Biochemist: The target is a yippee-like protein from flowering plants (Mesangiospermae), possibly just one domain of it. The site mixes greasy and aromatic side chains with charged ones, so how does a nanobody cover the former while leaving the latter a partner or access to water?

The target sequence: MLRCTMILFLKLFRHGRAFLFSHAMNITVGPKEDRHLMTGLHTVADVHCVDCREVLGWKYERAYEASQKYKEGKFILEKSKIVRDNW

The starting nanobody, numbered sequentially along the chain: QVQLQESGGGLVQAGGSLRLSCAASGHTSSIIDMGWFRQAPGKEREFVGAINLLDDKTSYADSVKDRFTISRDNAKNTVYLEMNNLKPEDTAVYYCAAETFGPRRPGEPMSKTYWGQGTQVTVSS

A model of the two together, with the target as the first chain:
């Protein structure tokens, strides 16, 4: 299985199987939907690879709790589905 | 898949302190947030606080801000709730919760919340 290649300008954090990124390339953002996450209501959108169309994670479109607004505009992506080019 | 075990609950006098622990086991690499909720008799479960395991950012409900602190031990997959200046209104069953990030299945959201069994905290006046 080929993994999607992404050009990432800024990796903010990594824990376990997930990366949090401020920017992501070679992705498409799906429809917005509301989700009740453990930390409150968010509007998110699934993020897909432009090449293989596999779901990679989601984008935080909006956070309704003030403490969570720092996530807005950021991407949480699954580590196993992305590769880093050596550049 | 993820199991959560709380410990550290008990009886404490008003003004006192207590530290709760939550140990995670199972597929812990999929956890992205851990936190605490509480439920008093006759009330709905309410958010107490959480820590984002990606960046260690913490958040708290207004009612416990300044009195409660969440921290973690990465080596042990354990999150703590340090409760200071306890009040009778803090009396509740405290639940640990974890939110995971993982493969999407039909009919399931990409994230899932797991809950512990709860530990009783009783604050006497």
């Amino acid at each position: 299985m080929l993994r999607c290649t992404m050009i990432l300008f800024l990796k903010l954090f990594r824990h376990g199987r997930a990366f949090l990124f401020s920017h992501a390339m070679n992705i498409t953002v799906g429809p917005k939907e509301d989700r009740h996450l453990m930390t409150g209501l968010h509007t998110v959108a699934d993020v897909h690879c432009v090449d293989c169309r596999e779901v990679l994670g989601w984008k935080y479109e909006r956070a309704y709790e003030a403490s969570q607004k720092y996530k807005e505009g950021k991407f949480i992506l699954e580590k196993s589905k992305i590769v880093r080019d050596n550049w | 898949q993820v199991q959560l075990q709380e410990s550290g609950g008990g009886l404490v006098q008003a003004g006192g302190s207590l530290r709760l622990s939550c140990a995670a086991s199972g597929h812990t690499s999929s956890i992205i947030d851990m936190g605490w909720f509480r439920q008093a008799p006759g009330k709905e479960r309410e958010f107490v606080g959480a820590i984002n395991l990606l960046d260690d950012k913490t958040s708290y409900a207004d009612s416990v801000k300044d009195r409660f602190t969440i921290s973690r031990d990465n080596a042990k997959n354990t999150v703590y709730l340090e409760m200071n200046n306890l009040k009778p209104e803090d009396t509740a069953v405290y639940y640990c919760a974890a939110e995971t990030f993982g493969p999407r299945r039909p009919g399931e959201p990409m994230s899932k919340t797991y809950w512990g069994q709860g530990t009783q905290v009783t604050v006497s006046s």

Structural biologist: It approaches strands, loops and a short helix using all three CDRs. Every structure and outcome here is computed, and none rests on a binding measurement.

Biochemist: The first candidate has S59→L in CDR2 and A98→T in CDR3. The serine grazes target S67 and Q68, the alanine target M38. Does the grip weaken or strengthen?

Structural biologist: It is predicted to weaken, and no reliable pose emerges. Both swaps add bulk, so crowding is plausible, but I cannot single out either.

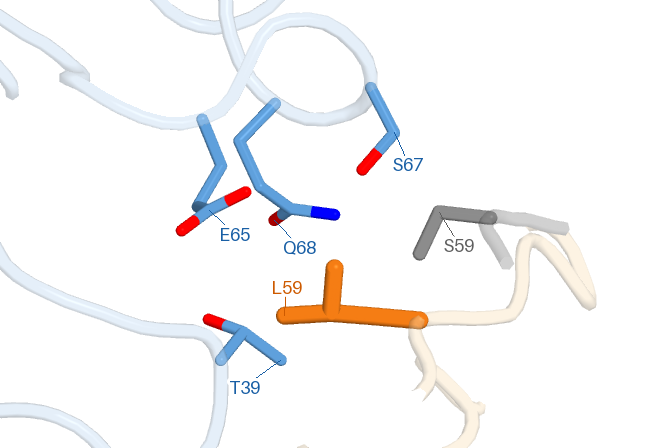
S59→L near target S67 and Q68, with the old side chain gray, the new one orange and target residues blue. Only one of the repeated predictions is pictured each time, with dashes for its possible hydrogen bonds; the description keeps to bonds found in a majority of the models.

Biochemist: Binder L54, in CDR2, lies against target R14, H15, A18 and I76. Is L54→F affinity-enhancing, affinity-reducing or neutral?

Structural biologist: Enhancing, by prediction, so this becomes the best design so far. The ring keeps those neighbors and adds target F13, F19 and L20. Elsewhere, binder D33 gains a salt bridge to target K71, while binder D55 loses its hydrogen bond to target Y70 and binder R104 its bridge to target D46. In this setting, wider nonpolar coverage probably outweighs the losses.

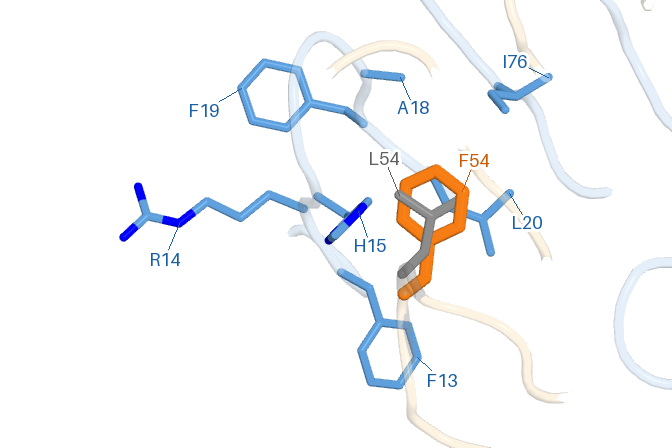
L54→F among target F13, H15, A18, F19, L20 and I76.

Biochemist: Binder S29, in CDR1, makes a backbone-to-backbone hydrogen bond with target R17. True or false: S29→F favors binding.

Structural biologist: False; it is predicted to disfavor it. The bond survives and the ring rests against R17, so the contacts leave the loss unexplained.

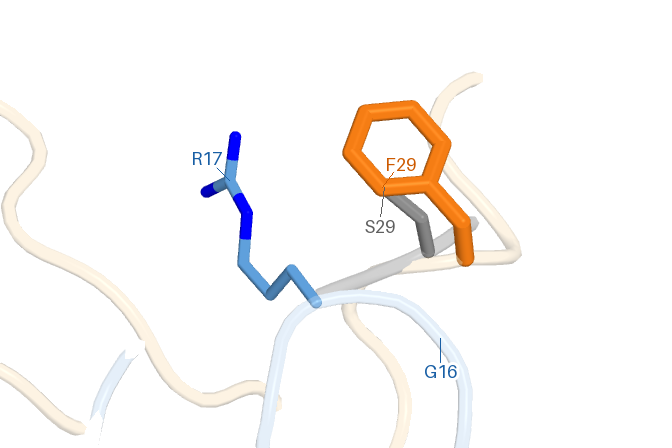
S29→F beside target G16 and R17.

Biochemist: What happens with S29→E, at that same backbone contact?

Structural biologist: Predicted binding stays level, so serine stays. The backbone bond persists, but the glutamate forms no salt bridge with target R17. A nearby opposite charge does not guarantee pairing.

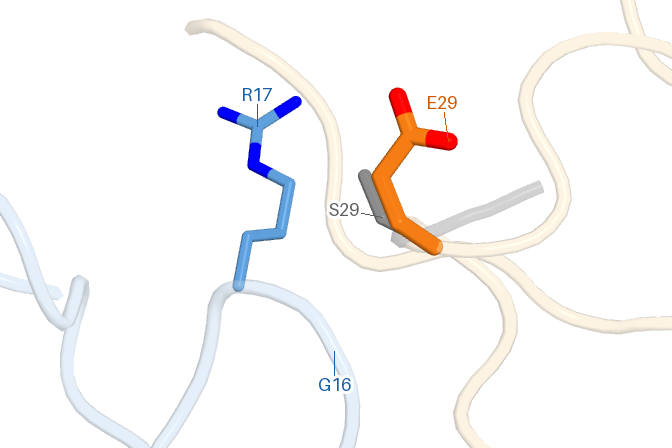
S29→E beside target G16 and R17.

Biochemist: In CDR3, F101 nestles among target A18, G57, W58, I76, L77 and E78, while G102 skims target R17 and E78. With F101→Y and G102→W, is binding stronger or weaker?

Structural biologist: Weaker, as modelled. The tyrosine hydrogen-bonds to the backbone of target L56 but loses A18 and L77, and the tryptophan only brushes target W58. The hydroxyl may displace the ring, or the loop may need glycine's flexibility.

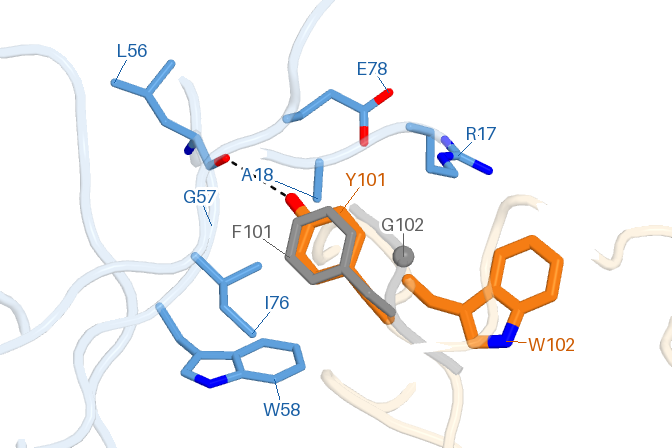
F101→Y and G102→W near target A18, L56, W58, I76 and E78.

Biochemist: Binder M110, in CDR3, leans on target W58. Does M110→F make a weaker or stronger partner?

Structural biologist: Neither, the prediction says, and methionine stays. The ring keeps W58 and reaches target R35 and V44, but more contact brings no evident benefit here.

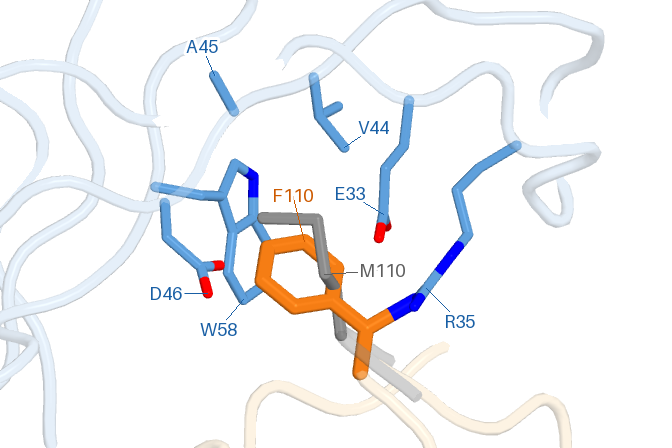
M110→F near target R35, V44 and W58.

Biochemist: Binder I31, in CDR1, hydrogen-bonds through its backbone to target H15, and S111, in CDR3, touches target W58. How do I31→V and S111→N affect the grip?

Structural biologist: The computed grip is essentially unchanged, and neither is kept. Valine preserves the bond, as one might expect of a backbone contact. Asparagine adds target R35 and L37 alongside W58.

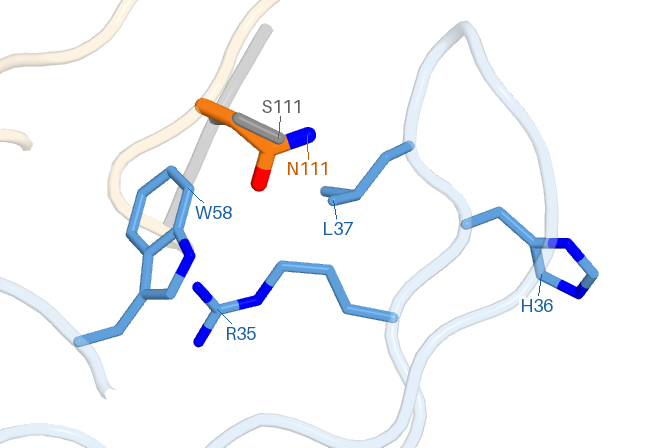
S111→N near target R35, L37 and W58.

Biochemist: Binder F54 covers the patch around target F13, H15, L20 and I76, whereas E108, in CDR3, has no lasting contact. How do you classify F54→Y with E108→D?

Structural biologist: Affinity-reducing, by prediction. Tyrosine hydrogen-bonds to target K71 but retains only L20 and I76 from the patch, and the aspartate stays unengaged. The binder's backbone bonds to target H15 and R17 vanish too. I suspect the hydroxyl draws the ring away, though both swaps could contribute.

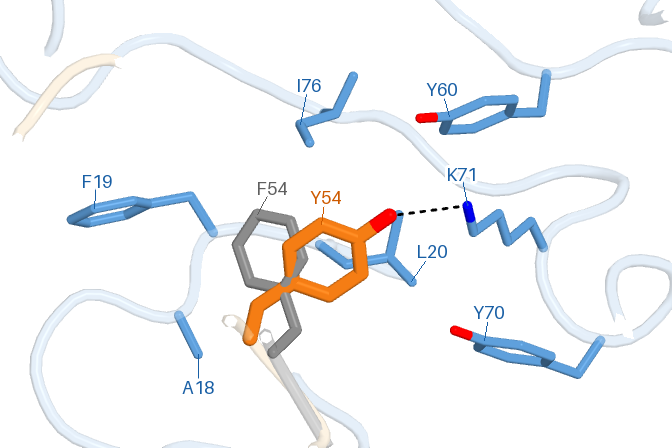
F54→Y near target L20, K71 and I76.

Biochemist: Binder I32, in CDR1, contacts target W58 and I76, and P103, in CDR3, grazes target R17 and K81. True or false: I32→L with P103→Q favors binding.

Structural biologist: False; predicted binding falls. Leucine keeps W58 but loses I76, and glutamine only skims target E78 and K81. Either isoleucine's branching or proline's rigidity could matter.

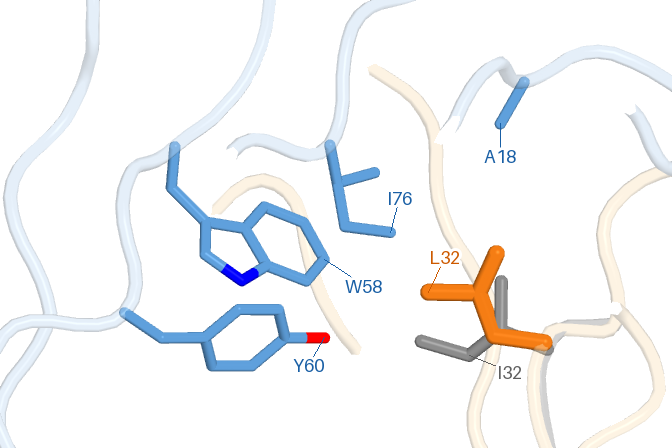
I32→L near target W58 and I76.

Biochemist: Binder E99, in CDR3, lies along target L37 and M38 and hydrogen-bonds to the M38 backbone, while S111 touches target W58. What follows from E99→Q with S111→A?

Structural biologist: Binding is expected to deteriorate, although all those contacts remain. Perhaps a neutral amide accepts the hydrogen bond less well than a carboxylate, but the serine hydroxyl is also gone.

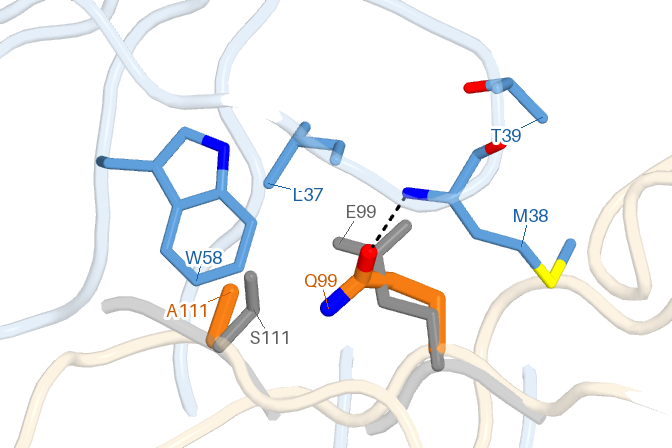
E99→Q and S111→A near target L37, M38 and W58.

Biochemist: Binder G35, in CDR1, just reaches target M38, and N52, in CDR2, hydrogen-bonds to target Y70. Stronger or weaker with G35→R and N52→G?

Structural biologist: Far weaker in the prediction, with no dependable pose. Arginine may not fit where glycine sits, and position 52 loses its hydrogen-bonding side chain.

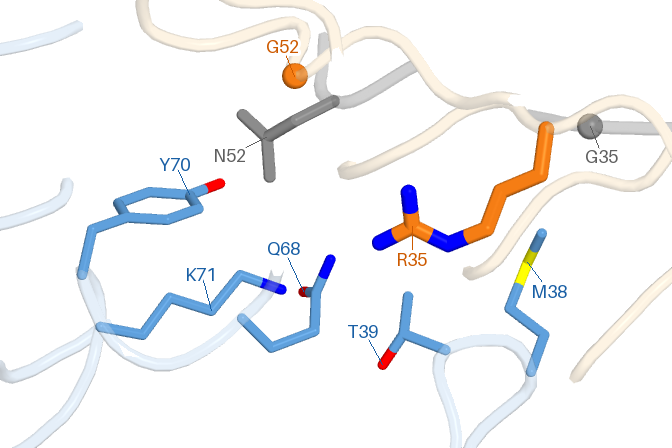
G35→R and N52→G near target M38 and Y70.

Biochemist: Binder R104, in CDR3, has no steady contact in the best design so far. Is R104→W a weaker or stronger partner?

Structural biologist: Apparently neither, as computed, so arginine stays. Tryptophan meets target V55, but this position seems to contribute little in this setting.

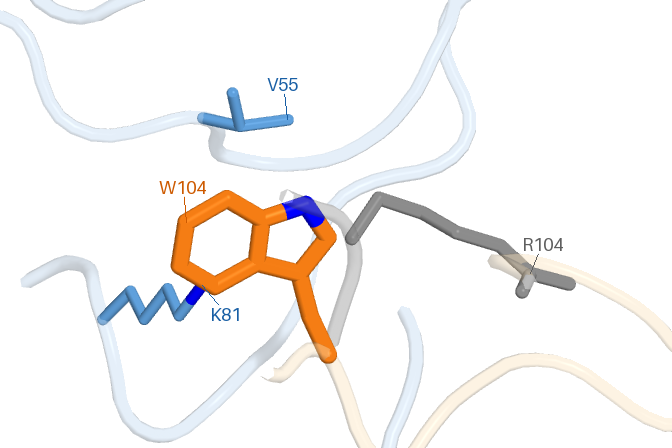
R104→W near target V55 and K81, with the old binder laid onto the new pose.

Biochemist: Now S29→D, at the backbone bond to target R17, comes with G35→R, beside target M38. Does the grip tighten or loosen?

Structural biologist: The predicted grip loosens greatly, and no credible pose is found. Both candidates with G35→R fare this way, and position 29 tolerates glutamate, so I suspect the arginine, though it never appears alone.

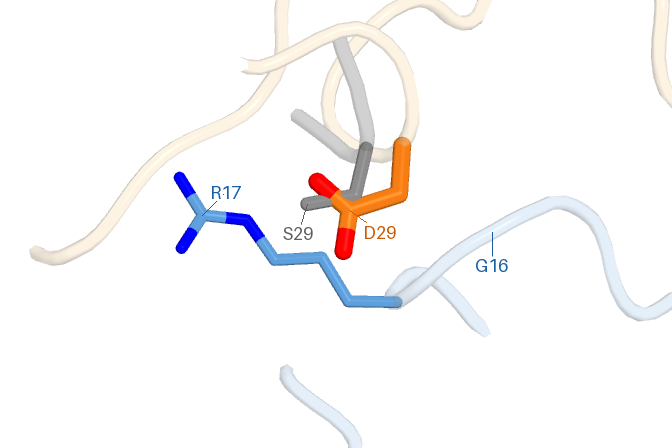
S29→D beside target G16 and R17.

Biochemist: Binder S30, in CDR1, brushes target R17, and D55, in CDR2, rests against target F13. Is S30→M with D55→R enhancing, reducing or neutral?

Structural biologist: Predicted affinity is reduced. Methionine finds no stable partner, while arginine touches target F13 and Y70. Reversing the charge near a lysine- and arginine-rich surface might cost something, but the contacts do not settle it.

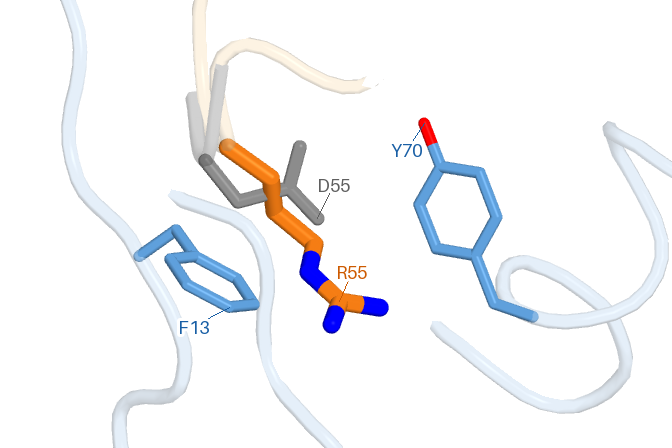
D55→R near target F13 and Y70.

Biochemist: Take F54→Y alone, replacing the ring that spans the target's F13 to I76 patch. True or false: it favors binding.

Structural biologist: False; the model has it disfavoring binding. The pose shifts, tyrosine keeps only target L20 and I76, and binder I31 and L53 lose their backbone bonds to target H15. The hydroxyl alone is enough, probably because it suits this largely nonpolar patch poorly.

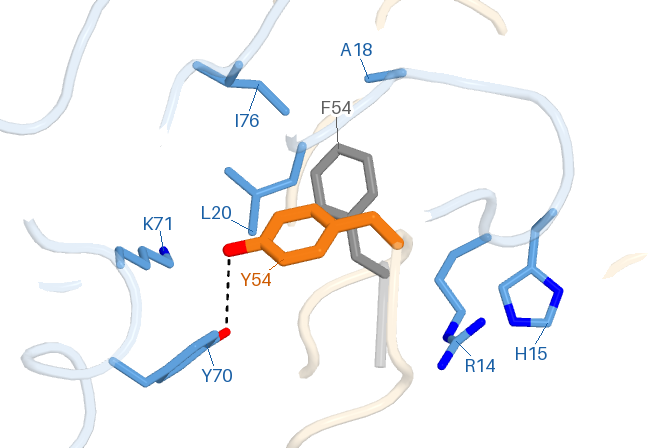
F54→Y near target H15, A18, L20 and I76.

Biochemist: Binder D33, in CDR1, touches target T39 and forms a salt bridge with target K71, while M110 leans on target W58. What happens with D33→E and M110→Q?

Structural biologist: Predicted binding improves, and both enter the best design so far. The longer acid keeps the bridge and now lies against target M38, while glutamine maintains the W58 contact. Binder S59 also bonds to target Q68 and binder R104 pairs with target D46, though both contacts occur in candidates that gain nothing. Extra reach at 33 or polarity at 110 might be responsible.

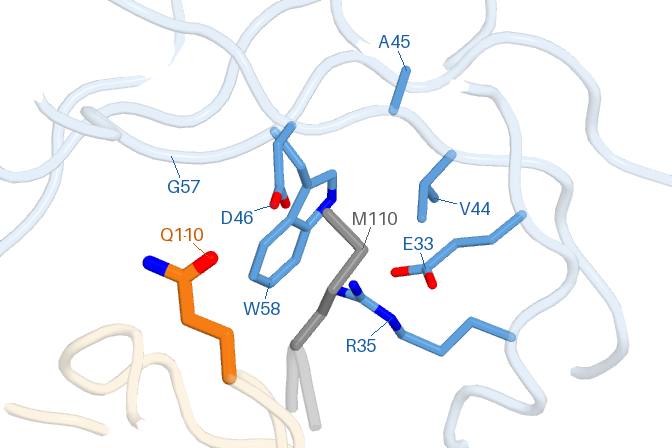
M110→Q near target R35, D46 and W58.

Biochemist: Binder I32 now touches target I76, and E99 still holds target L37 and M38, including the backbone bond. Stronger or weaker with I32→P and E99→D?

Structural biologist: Far weaker, by prediction, and the pose becomes unreliable. Proline could distort CDR1, and aspartate may be too short to reach the M38 backbone.

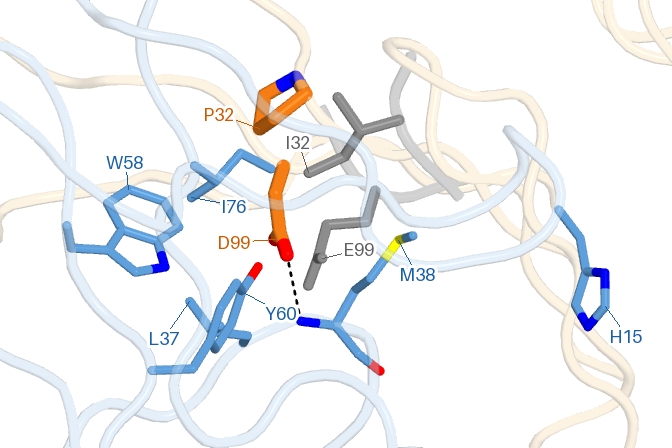
I32→P and E99→D near target L37, M38 and I76.

Biochemist: Binder F54 still covers its broad patch, and K57, in CDR2, lies against target Y70. Do F54→L and K57→T make a weaker or stronger partner?

Structural biologist: Stronger, the prediction suggests, and both join the best design so far. Leucine touches just target A18, L20 and I76, and threonine keeps Y70. The backbone bonds to target H15 disappear, while binder R104 gains a bridge to target E33. Since phenylalanine is favored over leucine in the starting design, context appears to matter. Removing a positive charge near target K71 may help, but K57→T is not isolated.

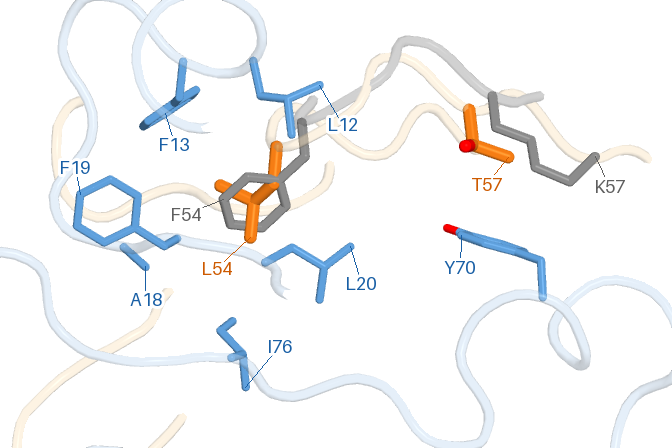
F54→L and K57→T near target A18, L20, Y70 and I76.

Biochemist: Binder D55 now rests on target L20, and T57 on target Y70. Do D55→G and T57→V weaken or strengthen the grip?

Structural biologist: They are predicted to weaken it. Glycine merely grazes target F13, while valine keeps Y70. Binder F101 loses target G57, and binder R104 its bridge to target E33. A looser loop or the missing threonine hydroxyl could explain it.

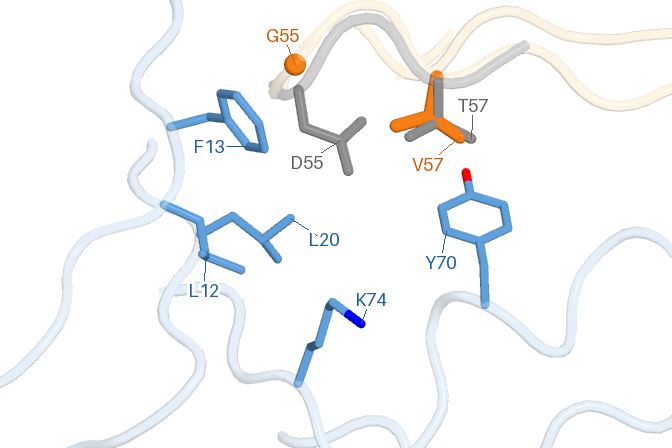
D55→G and T57→V near target F13, L20 and Y70.

Biochemist: Which design is best overall?

Structural biologist: The one carrying D33→E, K57→T and M110→Q, with leucine back at 54. It is predicted to bind far better than the start, with moderate confidence in the modelled interface.

Its sequence: QVQLQESGGGLVQAGGSLRLSCAASGHTSSIIEMGWFRQAPGKEREFVGAINLLDDTTSYADSVKDRFTISRDNAKNTVYLEMNNLKPEDTAVYYCAAETFGPRRPGEPQSKTYWGQGTQVTVSS

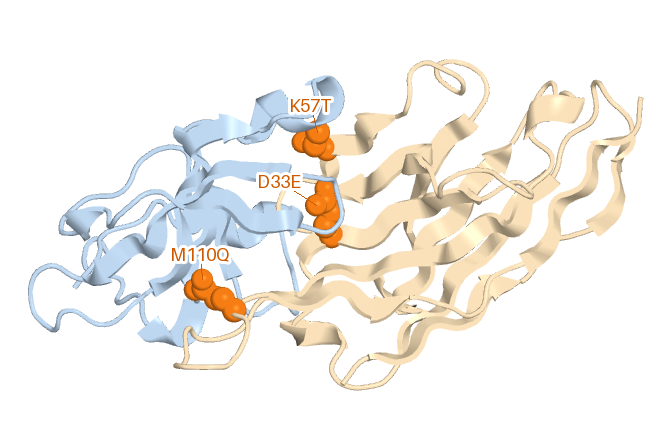
The final complex, with the target pale blue, the binder pale orange and side chains that differ from the start as orange spheres.

Biochemist: So what does this target want from a binder?

Structural biologist: The predictions favor nonpolar side chains around target I76: binder I32, F101, which also covers target W58, and leucine or phenylalanine at 54, depending on context. Target M38 is enclosed by binder E33, F37, A97, E99 and T113, with E99 bonding to its backbone and E33 pairing with target K71. At the target's helix, the favored design uses small polar residues: N52 and T57 against target Y70, and S59 against target Q68. Binder positions 104 and 110 seem more tolerant.

The predictions argue against tyrosine at binder position 54 and phenylalanine at 29. On evidence from paired swaps only, they also discourage arginine at 35 and replacing binder I32, D55, E99 or F101. Added contacts alone are a poor guide to predicted gain.